# Reshaping a nanobody against a PF12512 family protein

The target is a PF12512 family protein from Burkholderiaceae, possibly a single domain of it, and the binder is a 124-residue nanobody.

Target sequence: MPDISIEQLEAAINIWRNRKPSPEGSDQAPALCAEARALADVYGTMIFKRLVTVDTATFNEVQTAAYAAATPERYA

Starting nanobody: QVQLVESGGGLVQAGGSLKVSCAASGRTVSEYTMAWFRQAPGKEREFVSGIIRIGFPIYADSVKGRFTISRDNTKNTVSLQMDSLKPEDTAVYYCAALDPSRDRYGKNLEFDYWGQGTQVTVSS

Backbone model:
């Protein structure tokens, strides 16, 4: 589907965070994997532009690949 | 309903640091995307930084690398550490909360709850 909501975007970010978790450490800031960071940038764009949904056709290549890989529609 | 109260604003010299905090009551900050917005005189309110429910931070380009958002679920607070401050950062800073699961069909995205703001002034 071309339009996704903030809730769907959060779910995708959480999938990538679970796949590539931040290194554990004392006080170091958590590292974001590239896929989670790319999707978090979409979230920021939605806030900045006040969008309740975003069209996945507007994603760059990294965002497109990260979102597609985080969704289960490829299973039969 | 959640009530939000900001604190920690003040006057600081350019290049200095300041931390603003947002205390929440009524609901837990982890139930929302929490965000900081700011508004300078004569300008539209702009997004500064946010932290989504799963704890992931988001930053506007203008503050990336200088500001750090954090959330403390035990104290029910969200804080914004502002380093390398510039006069352009002068604004009223607002804490806001967004429920990502709320149906907003046919409307612009608007944050559901707002604090009253805290003034940050950066002198040259």
């Amino acid at each position: 589907m071309p339009d996704i909501s903030i809730e769907q975007l959060e779910a995708a970010i959480n999938i990538w965070r679970n796949r590539k978790p931040s290194p554990e450490g004392s006080d170091q800031a958590p590292a974001l994997c590239a896929e989670a960071r790319a999707l978090a940038d979409v979230y920021g764009t939605m806030i900045f532009k006040r969008l309740v949904t975003v069209d996945t056709a507007t994603f760059n290549e990294v965002q497109t690949a990260a979102y597609a890989a985080a969704t289960p529609e490829r299973y039969a | 309903q959640v009530q939000l109260v900001e604190s920690g604003g003040g006057l600081v010299q350019a290049g200095g640091s300041l931390k603003v905090s947002c205390a929440a009551s009524g609901r837990t900050v982890s139930e929302y995307t929490m965000a900081w917005f700011r508004q300078a005189p004569g300008k539209e309110r702009e997004f500064v930084s946010g932290i989504i429910r799963i704890g992931f931070p988001i930053y506007a380009d203008s503050v990336k690398g200088r500001f750090t958002i954090s959330r403390d679920n035990t104290k029910n607070t969200v804080s914004l550490q502002m380093d390398s401050l510039k006069p352009e950062d002068t604004a009223v800073y607002y804490c806001a909360a967004l429920d990502p699961s709320r149906d907003r069909y046919g409307k612009n995205l608007e944050f559901d709850y707002w604090g009253q703001g805290t003034q940050v002034t950066v002198s040259s």

The starting design sits against a largely helical surface. From CDR1, T33 hydrogen bonds to target Y43, while framework residue F47 rests on target I47. CDR2 covers a patch that includes target I13, L32, A40 and Y43, and its R53 forms a salt bridge with target E10. CDR3 reaches target I6, I47 and the stretch from R50 to V52. Numbering is sequential along each chain and follows no antibody scheme.

All structures and binding outcomes here are computed, not measured. Every substitution is in the nanobody. Each candidate is built on the current lead, initially the starting design, and replaces it only by doing better.

## R104->T and F111->L

In CDR3, R104 lies against target V52 and F111 against target I47. Do R104->T and F111->L damage binding?

They do; predicted binding suffers, and the candidate has no reliable placement on the target. Both side chains shrink and may fall short of their hydrophobic partners.

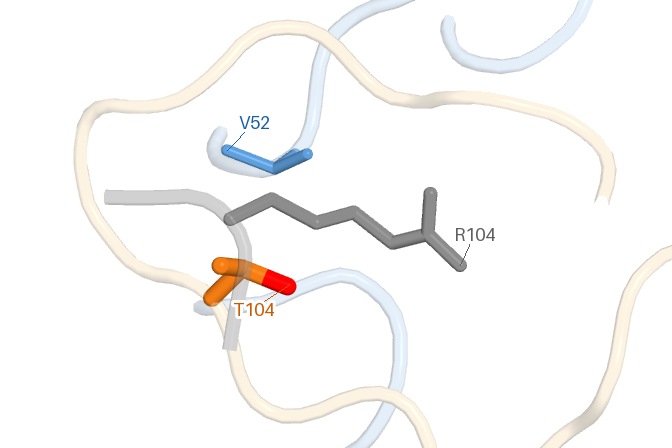
R104->T beside target V52, with the old side chain in gray, the new one in orange and the target in blue. Only one of the repeated predictions is pictured each time, with dashes for its possible hydrogen bonds; the description keeps to bonds found in a majority of the models.

## L98->S and F111->M

Also in CDR3, L98 only grazes target I6, while F111 covers target I47. Do L98->S and F111->M disrupt association?

Yes, predicted association is badly disrupted, leaving no trustworthy pose. Flexible methionine may be a poor stand-in for a flat ring, and polar serine could unsettle the loop's base.

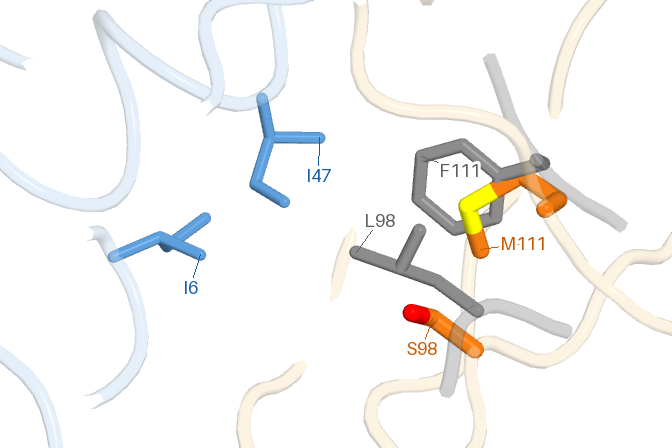
L98->S and F111->M with target I6 and I47.

## R53->K and I58->S

In CDR2, R53 pairs with target E10 and I58 leans on target Y43. Is the R53->K, I58->S candidate a poorer binder than the current lead?

Yes, it is predicted to be poorer, and its position is uncertain. Lysine keeps the charge but lacks arginine's forked hydrogen-bonding tip, and serine gives up hydrophobic surface. Either could matter.

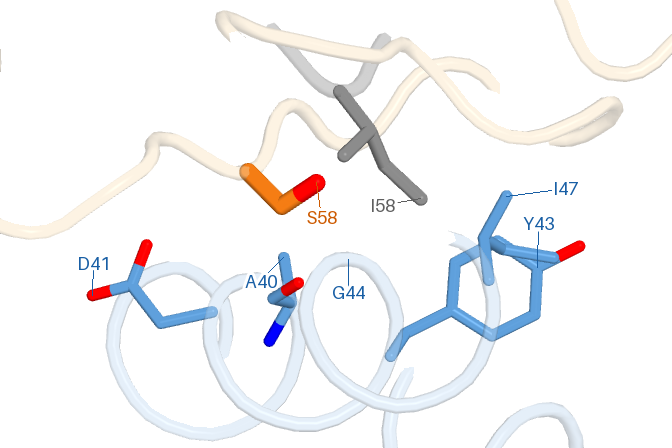
I58->S among target A40, D41, Y43, G44 and I47.

## I52->V and G55->N

CDR2's I52 contacts target E10, I13 and Y43, and G55 brushes target R17. Do I52->V and G55->N leave affinity intact?

No, predicted affinity drops, with no dependable arrangement of the complex. Glycine permits backbone angles that most residues resist, so replacing it may strain the turn, though valine's share is unknown.

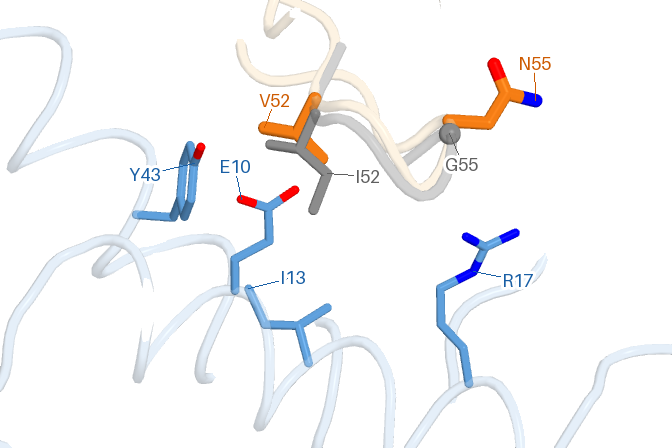
I52->V and G55->N near target E10, I13, R17 and Y43.

## P100->W and S101->H

CDR3's P100 sits on target I6 and E10, and S101 just reaches target E7. Do P100->W and S101->H harm binding?

They do; modelled binding weakens, and the nanobody cannot be placed with confidence. Two bulky rings may be more than fits against this helix.

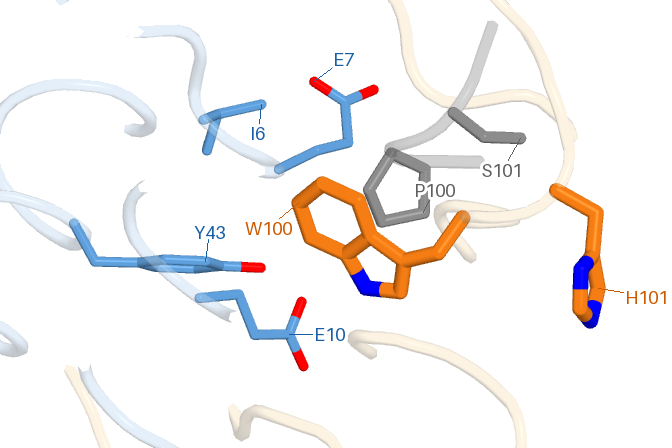
P100->W and S101->H facing target I6, E7, E10 and Y43.

## I52->P and F56->W

I52 touches target E10, I13 and Y43, while its CDR2 neighbor F56 rests on target L32 and A40. Do I52->P and F56->W interfere with association?

Yes, association is predicted to suffer, and no clear pose emerges. Proline could distort the backbone, or tryptophan could overfill the space that phenylalanine occupies.

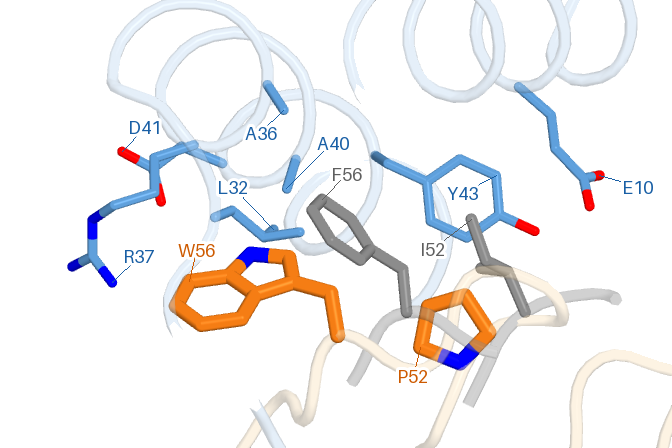
I52->P and F56->W amid target E10, L32, A40, Y43 and nearby residues.

## L109->I and F111->L

CDR3's L109 nestles among target I6, I47, R50 and L51, with a backbone-to-backbone hydrogen bond to R50. F111 also touches target I47. Does L109->I with F111->L make a poorer binder?

Yes, the prediction is poorer and the pose unreliable. Both substitutions stay hydrophobic, which suggests that shape matters here too: isoleucine branches closer to the backbone, and leucine has no ring.

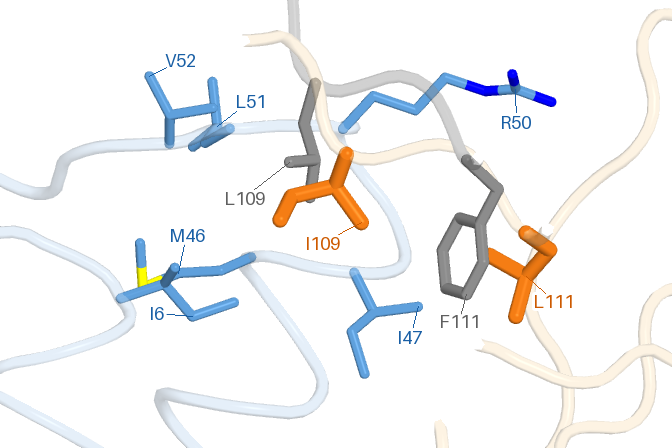
L109->I and F111->L around target I6, I47, R50, L51 and V52.

## R53->H and K107->E

R53 supplies the salt bridge to target E10, and CDR3's K107 skims target V52. Does affinity survive R53->H and K107->E?

No, computed affinity falls, and placement is doubtful. Histidine is shorter and mostly neutral, so it probably cannot replace the bridge, although the charge reversal at 107 may contribute.

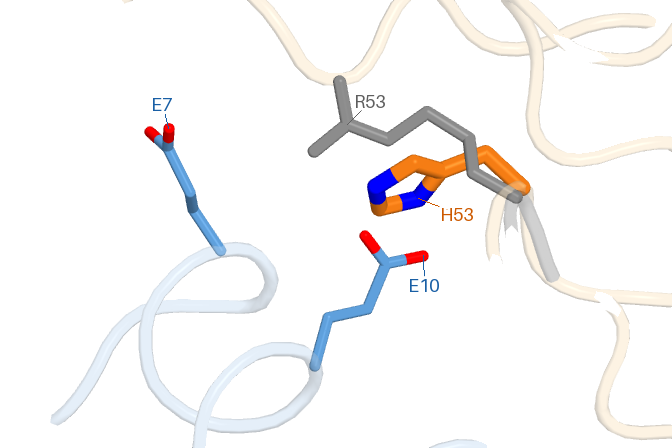
R53->H, laid onto the earlier design's pose, with target E7 and E10.

## I52->L, I58->S, R104->F and L109->P

I52 and I58 share target Y43, R104 meets target V52, and L109 both packs against and hydrogen bonds to target R50. Do these four substitutions damage binding?

They do; predicted binding declines, with no convincing pose. Proline is one suspect, since it lacks a backbone NH and leucine's reach, but the effects cannot be separated.

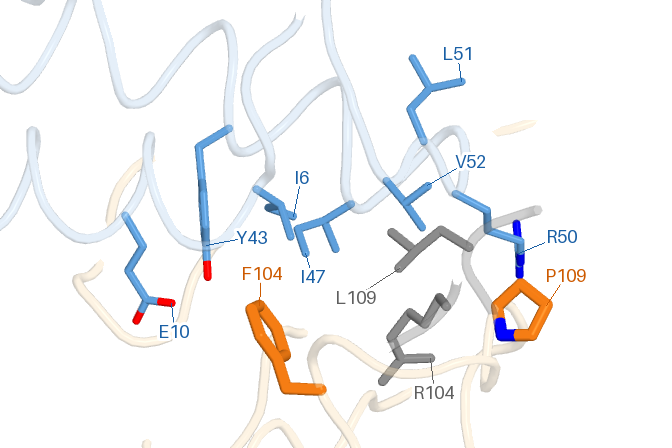
R104->F and L109->P near target I6, I47, R50, L51 and V52.

## G55->R and F56->L

G55 lies at the edge of target R17, and F56 contacts target L32 and A40. Do G55->R and F56->L disrupt association?

Yes, modelled association worsens, and the orientation is unresolved. Arginine removes glycine's flexibility and brings positive charge near target R17, while leucine may underfill the ring's site.

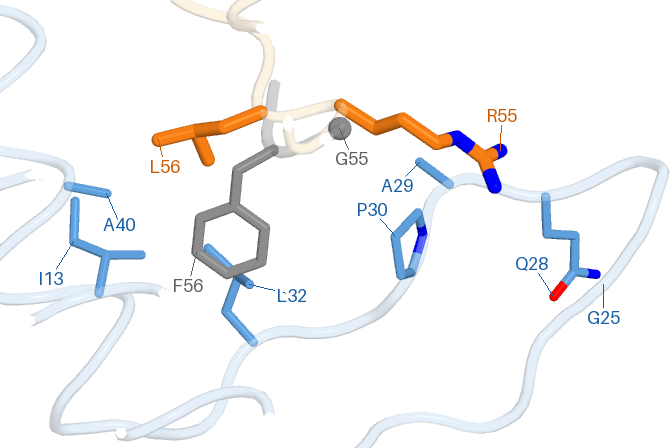
G55->R and F56->L with target I13, A29, L32, A40 and nearby residues.

## D103->I and N108->P

In CDR3, D103 has no consistent target contact, and N108 lies against target R50. Is the D103->I, N108->P candidate a poorer binder?

No, it is predicted to be a better one and becomes the current lead. I103 packs against target I6 and V52, and P108 keeps the R50 contact. Elsewhere, Y105 picks up target S5 and V52, and I58 reaches target G44. Isoleucine likely suits this hydrophobic spot better than a charged aspartate, and proline may stiffen the loop, but neither is tested alone.

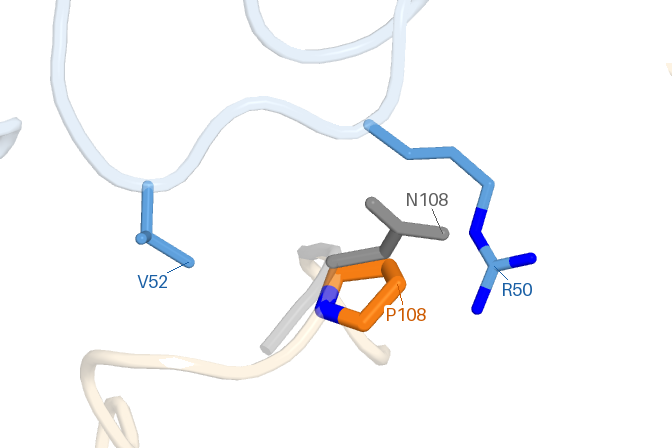
N108->P beside target R50 and V52.

## I54->R and S101->G

In the new lead, CDR2's I54 contacts target I13, N14 and R17, while S101 grazes target E7. Do I54->R and S101->G leave affinity intact?

No, predicted affinity drops. R54 touches target N14 and makes a backbone hydrogen bond to R17, but loses I13, and G101 has no lasting contact. A positive side chain beside target R17 may be unwelcome, or glycine may loosen CDR3.

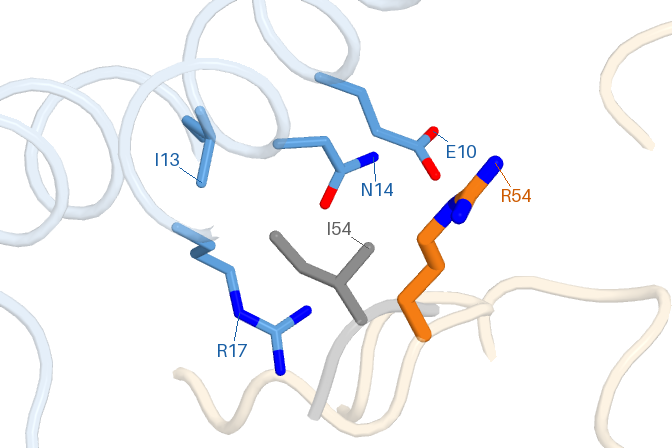
I54->R next to target E10, I13, N14 and R17.

## F56->W, R104->Y, L109->F and F111->Y

F56 now touches target I13, R17, L32 and A36, and R104 only brushes target V52. L109 contacts target I6, I47, R50 and V52, and F111 remains on I47. Do these four aromatic substitutions hurt binding?

They do; predicted binding suffers heavily, and no credible pose remains. Enlarging three already packed side chains probably crowds the interface.

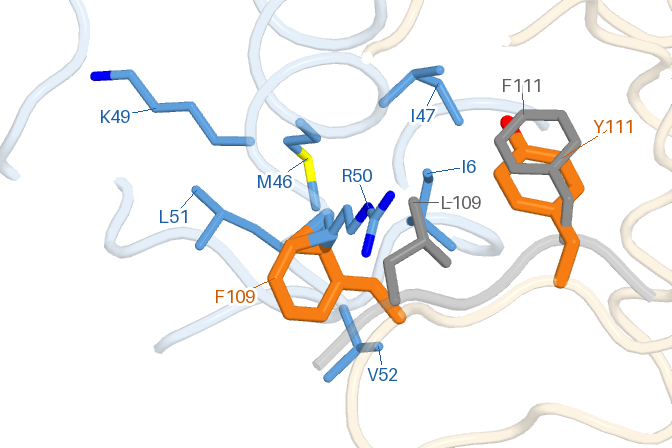
L109->F and F111->Y among target I6, I47, R50, V52 and nearby residues.

## I54->R and I58->V

I54 sits against target I13, N14 and R17, and I58 against target Y43 and G44. Do I54->R and I58->V disturb association?

Yes, predicted association deteriorates sharply, without a reliable pose. This second setback involving R54 fits repulsion from target R17, though it does not isolate the cause.

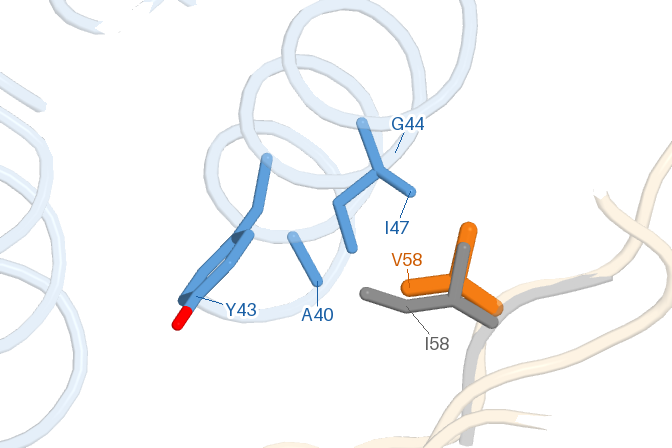
I58->V, laid onto the earlier design's pose, with target A40, Y43, G44 and I47.

## T33->N, P100->L, I103->V and F111->W

T33 hydrogen bonds to target Y43, P100 touches target E10, I103 covers target I6 and V52, and F111 meets target I47. Is a candidate with all four substitutions a poorer binder?

Yes, far poorer by prediction, and its placement is uncertain. Asparagine may misalign the hydrogen bond, valine trims a hydrophobic contact, and the larger leucine and tryptophan could clash.

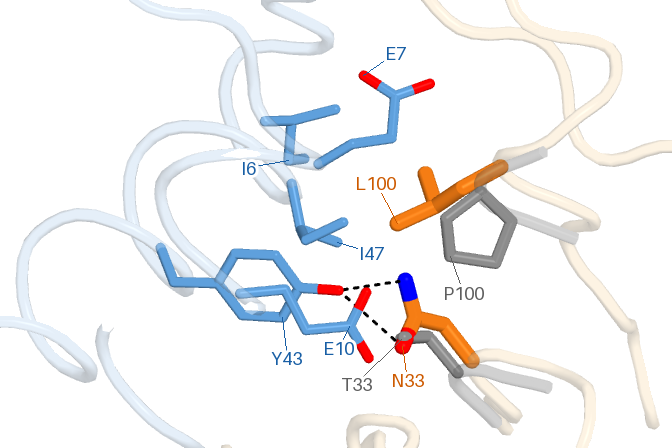
T33->N and P100->L with target I6, E7, E10, Y43 and I47.

## L109->Q and F111->V

L109 and F111 both lie on target I47, and L109 also hydrogen bonds through the backbone to target R50. Do L109->Q and F111->V preserve affinity?

No, computed affinity falls steeply, leaving no dependable pose. A polar amide and a small valine would plausibly strip much of the hydrophobic cover from target I47.

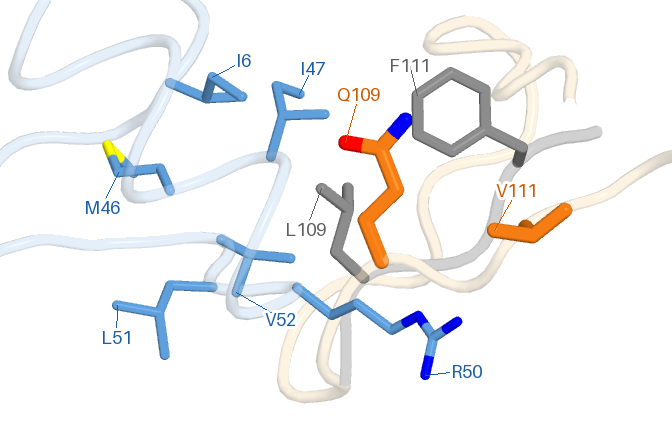
L109->Q and F111->V by target I6, M46, I47, R50, L51 and V52.

## I52->S, P57->T, I58->V and P100->V

I52 contacts target I13 and Y43, P57 has no regular partner, I58 touches target Y43 and G44, and P100 meets target E10. Do these four substitutions damage binding?

They don't; predicted binding improves, making this the current lead. V100 packs on target I6 and E7, V58 on A40 and G44, and S52 on Y43 alone, while T57 stays uninvolved. R53 gains a salt bridge to target E7 and packing on E10, and F56 trades target A36 for Y43.

Smaller side chains may let CDR2 settle differently, and compact valine may suit position 100 better than the bulkier residues tried there. I58->V also appeared in the previous CDR2 pairing with I54->R, so that setback does not rule valine out.

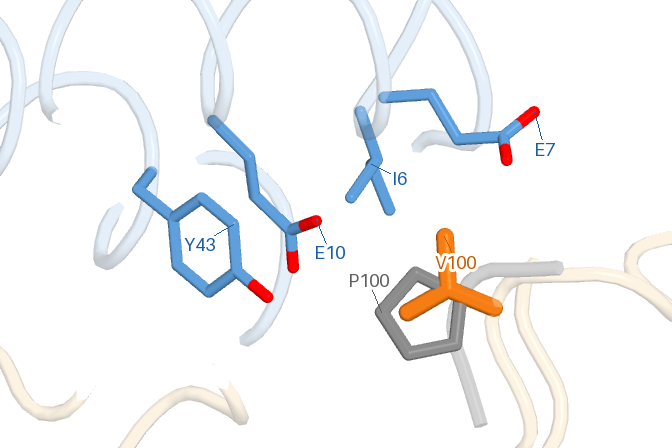
P100->V with target I6, E7, E10 and Y43.

## I54->G and L98->V

I54 now packs against target E10 and N14, with a backbone hydrogen bond to target R17. L98 has no steady contact. Do I54->G and L98->V disrupt association?

No, predicted association is promoted, and this candidate takes the lead. G54 keeps the hydrogen bond, V98 stays off the target, and F56 gains target R17. Packing is lost between S52 and target Y43, R53 and target E10, and Y105 and target V52. The contacts alone do not explain the gain, though glycine might relax the turn.

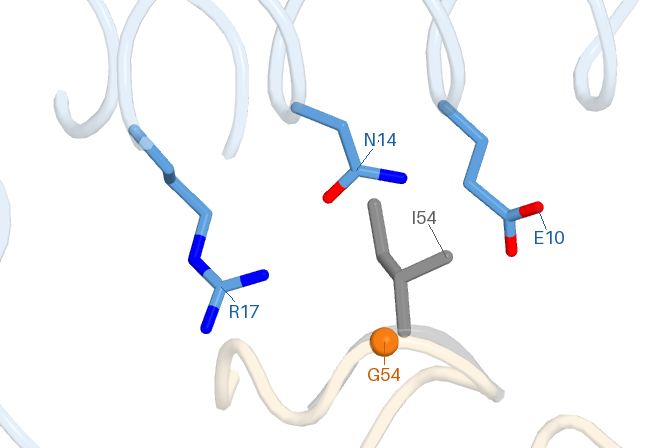
I54->G beside target E10, N14 and R17.

## What this target wants

That last candidate is the best overall, with a confidently modelled interface and far better predicted binding than the start. It carries I52->S, I54->G, P57->T, I58->V, L98->V, P100->V, D103->I and N108->P.

Final nanobody: QVQLVESGGGLVQAGGSLKVSCAASGRTVSEYTMAWFRQAPGKEREFVSGISRGGFTVYADSVKGRFTISRDNTKNTVSLQMDSLKPEDTAVYYCAAVDVSRIRYGKPLEFDYWGQGTQVTVSS

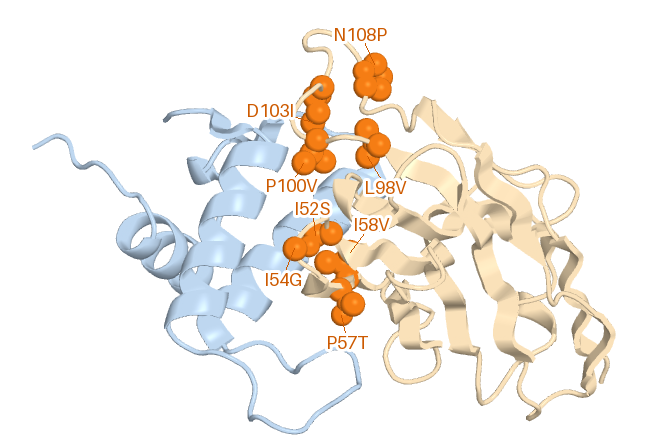
The final complex, with the target in pale blue, the nanobody in pale orange and side chains that differ from the start as orange spheres.

Because substitutions always came in groups, preferences at single positions are inferences. In CDR2, the predictions favor arginine at 53 for the salt bridge to target E10, glycines at 54 and 55, and small side chains at 52 and 58. Phenylalanine at 56 spans target E10, I13, R17, L32, A40 and Y43. Outside that loop, T33 retains its hydrogen bond to target Y43, and the nanobody's F47 covers target I47 and F48.

In CDR3, they favor branched hydrophobic residues facing target I6, namely V100 and I103, with Y105 on target S5 and T53 and P108 on target R50. Leucine at 109 combines packing with backbone hydrogen bonding to target R50, and phenylalanine at 111 covers target I47. Every candidate that replaces R53, G55, F56, L109 or F111 fares worse.

The predictions argue against positive charge near target R17, bulky residues at 100, and larger rings or polar replacements at the packed positions. They favor keeping those anchors while fitting compact, mostly hydrophobic side chains around them.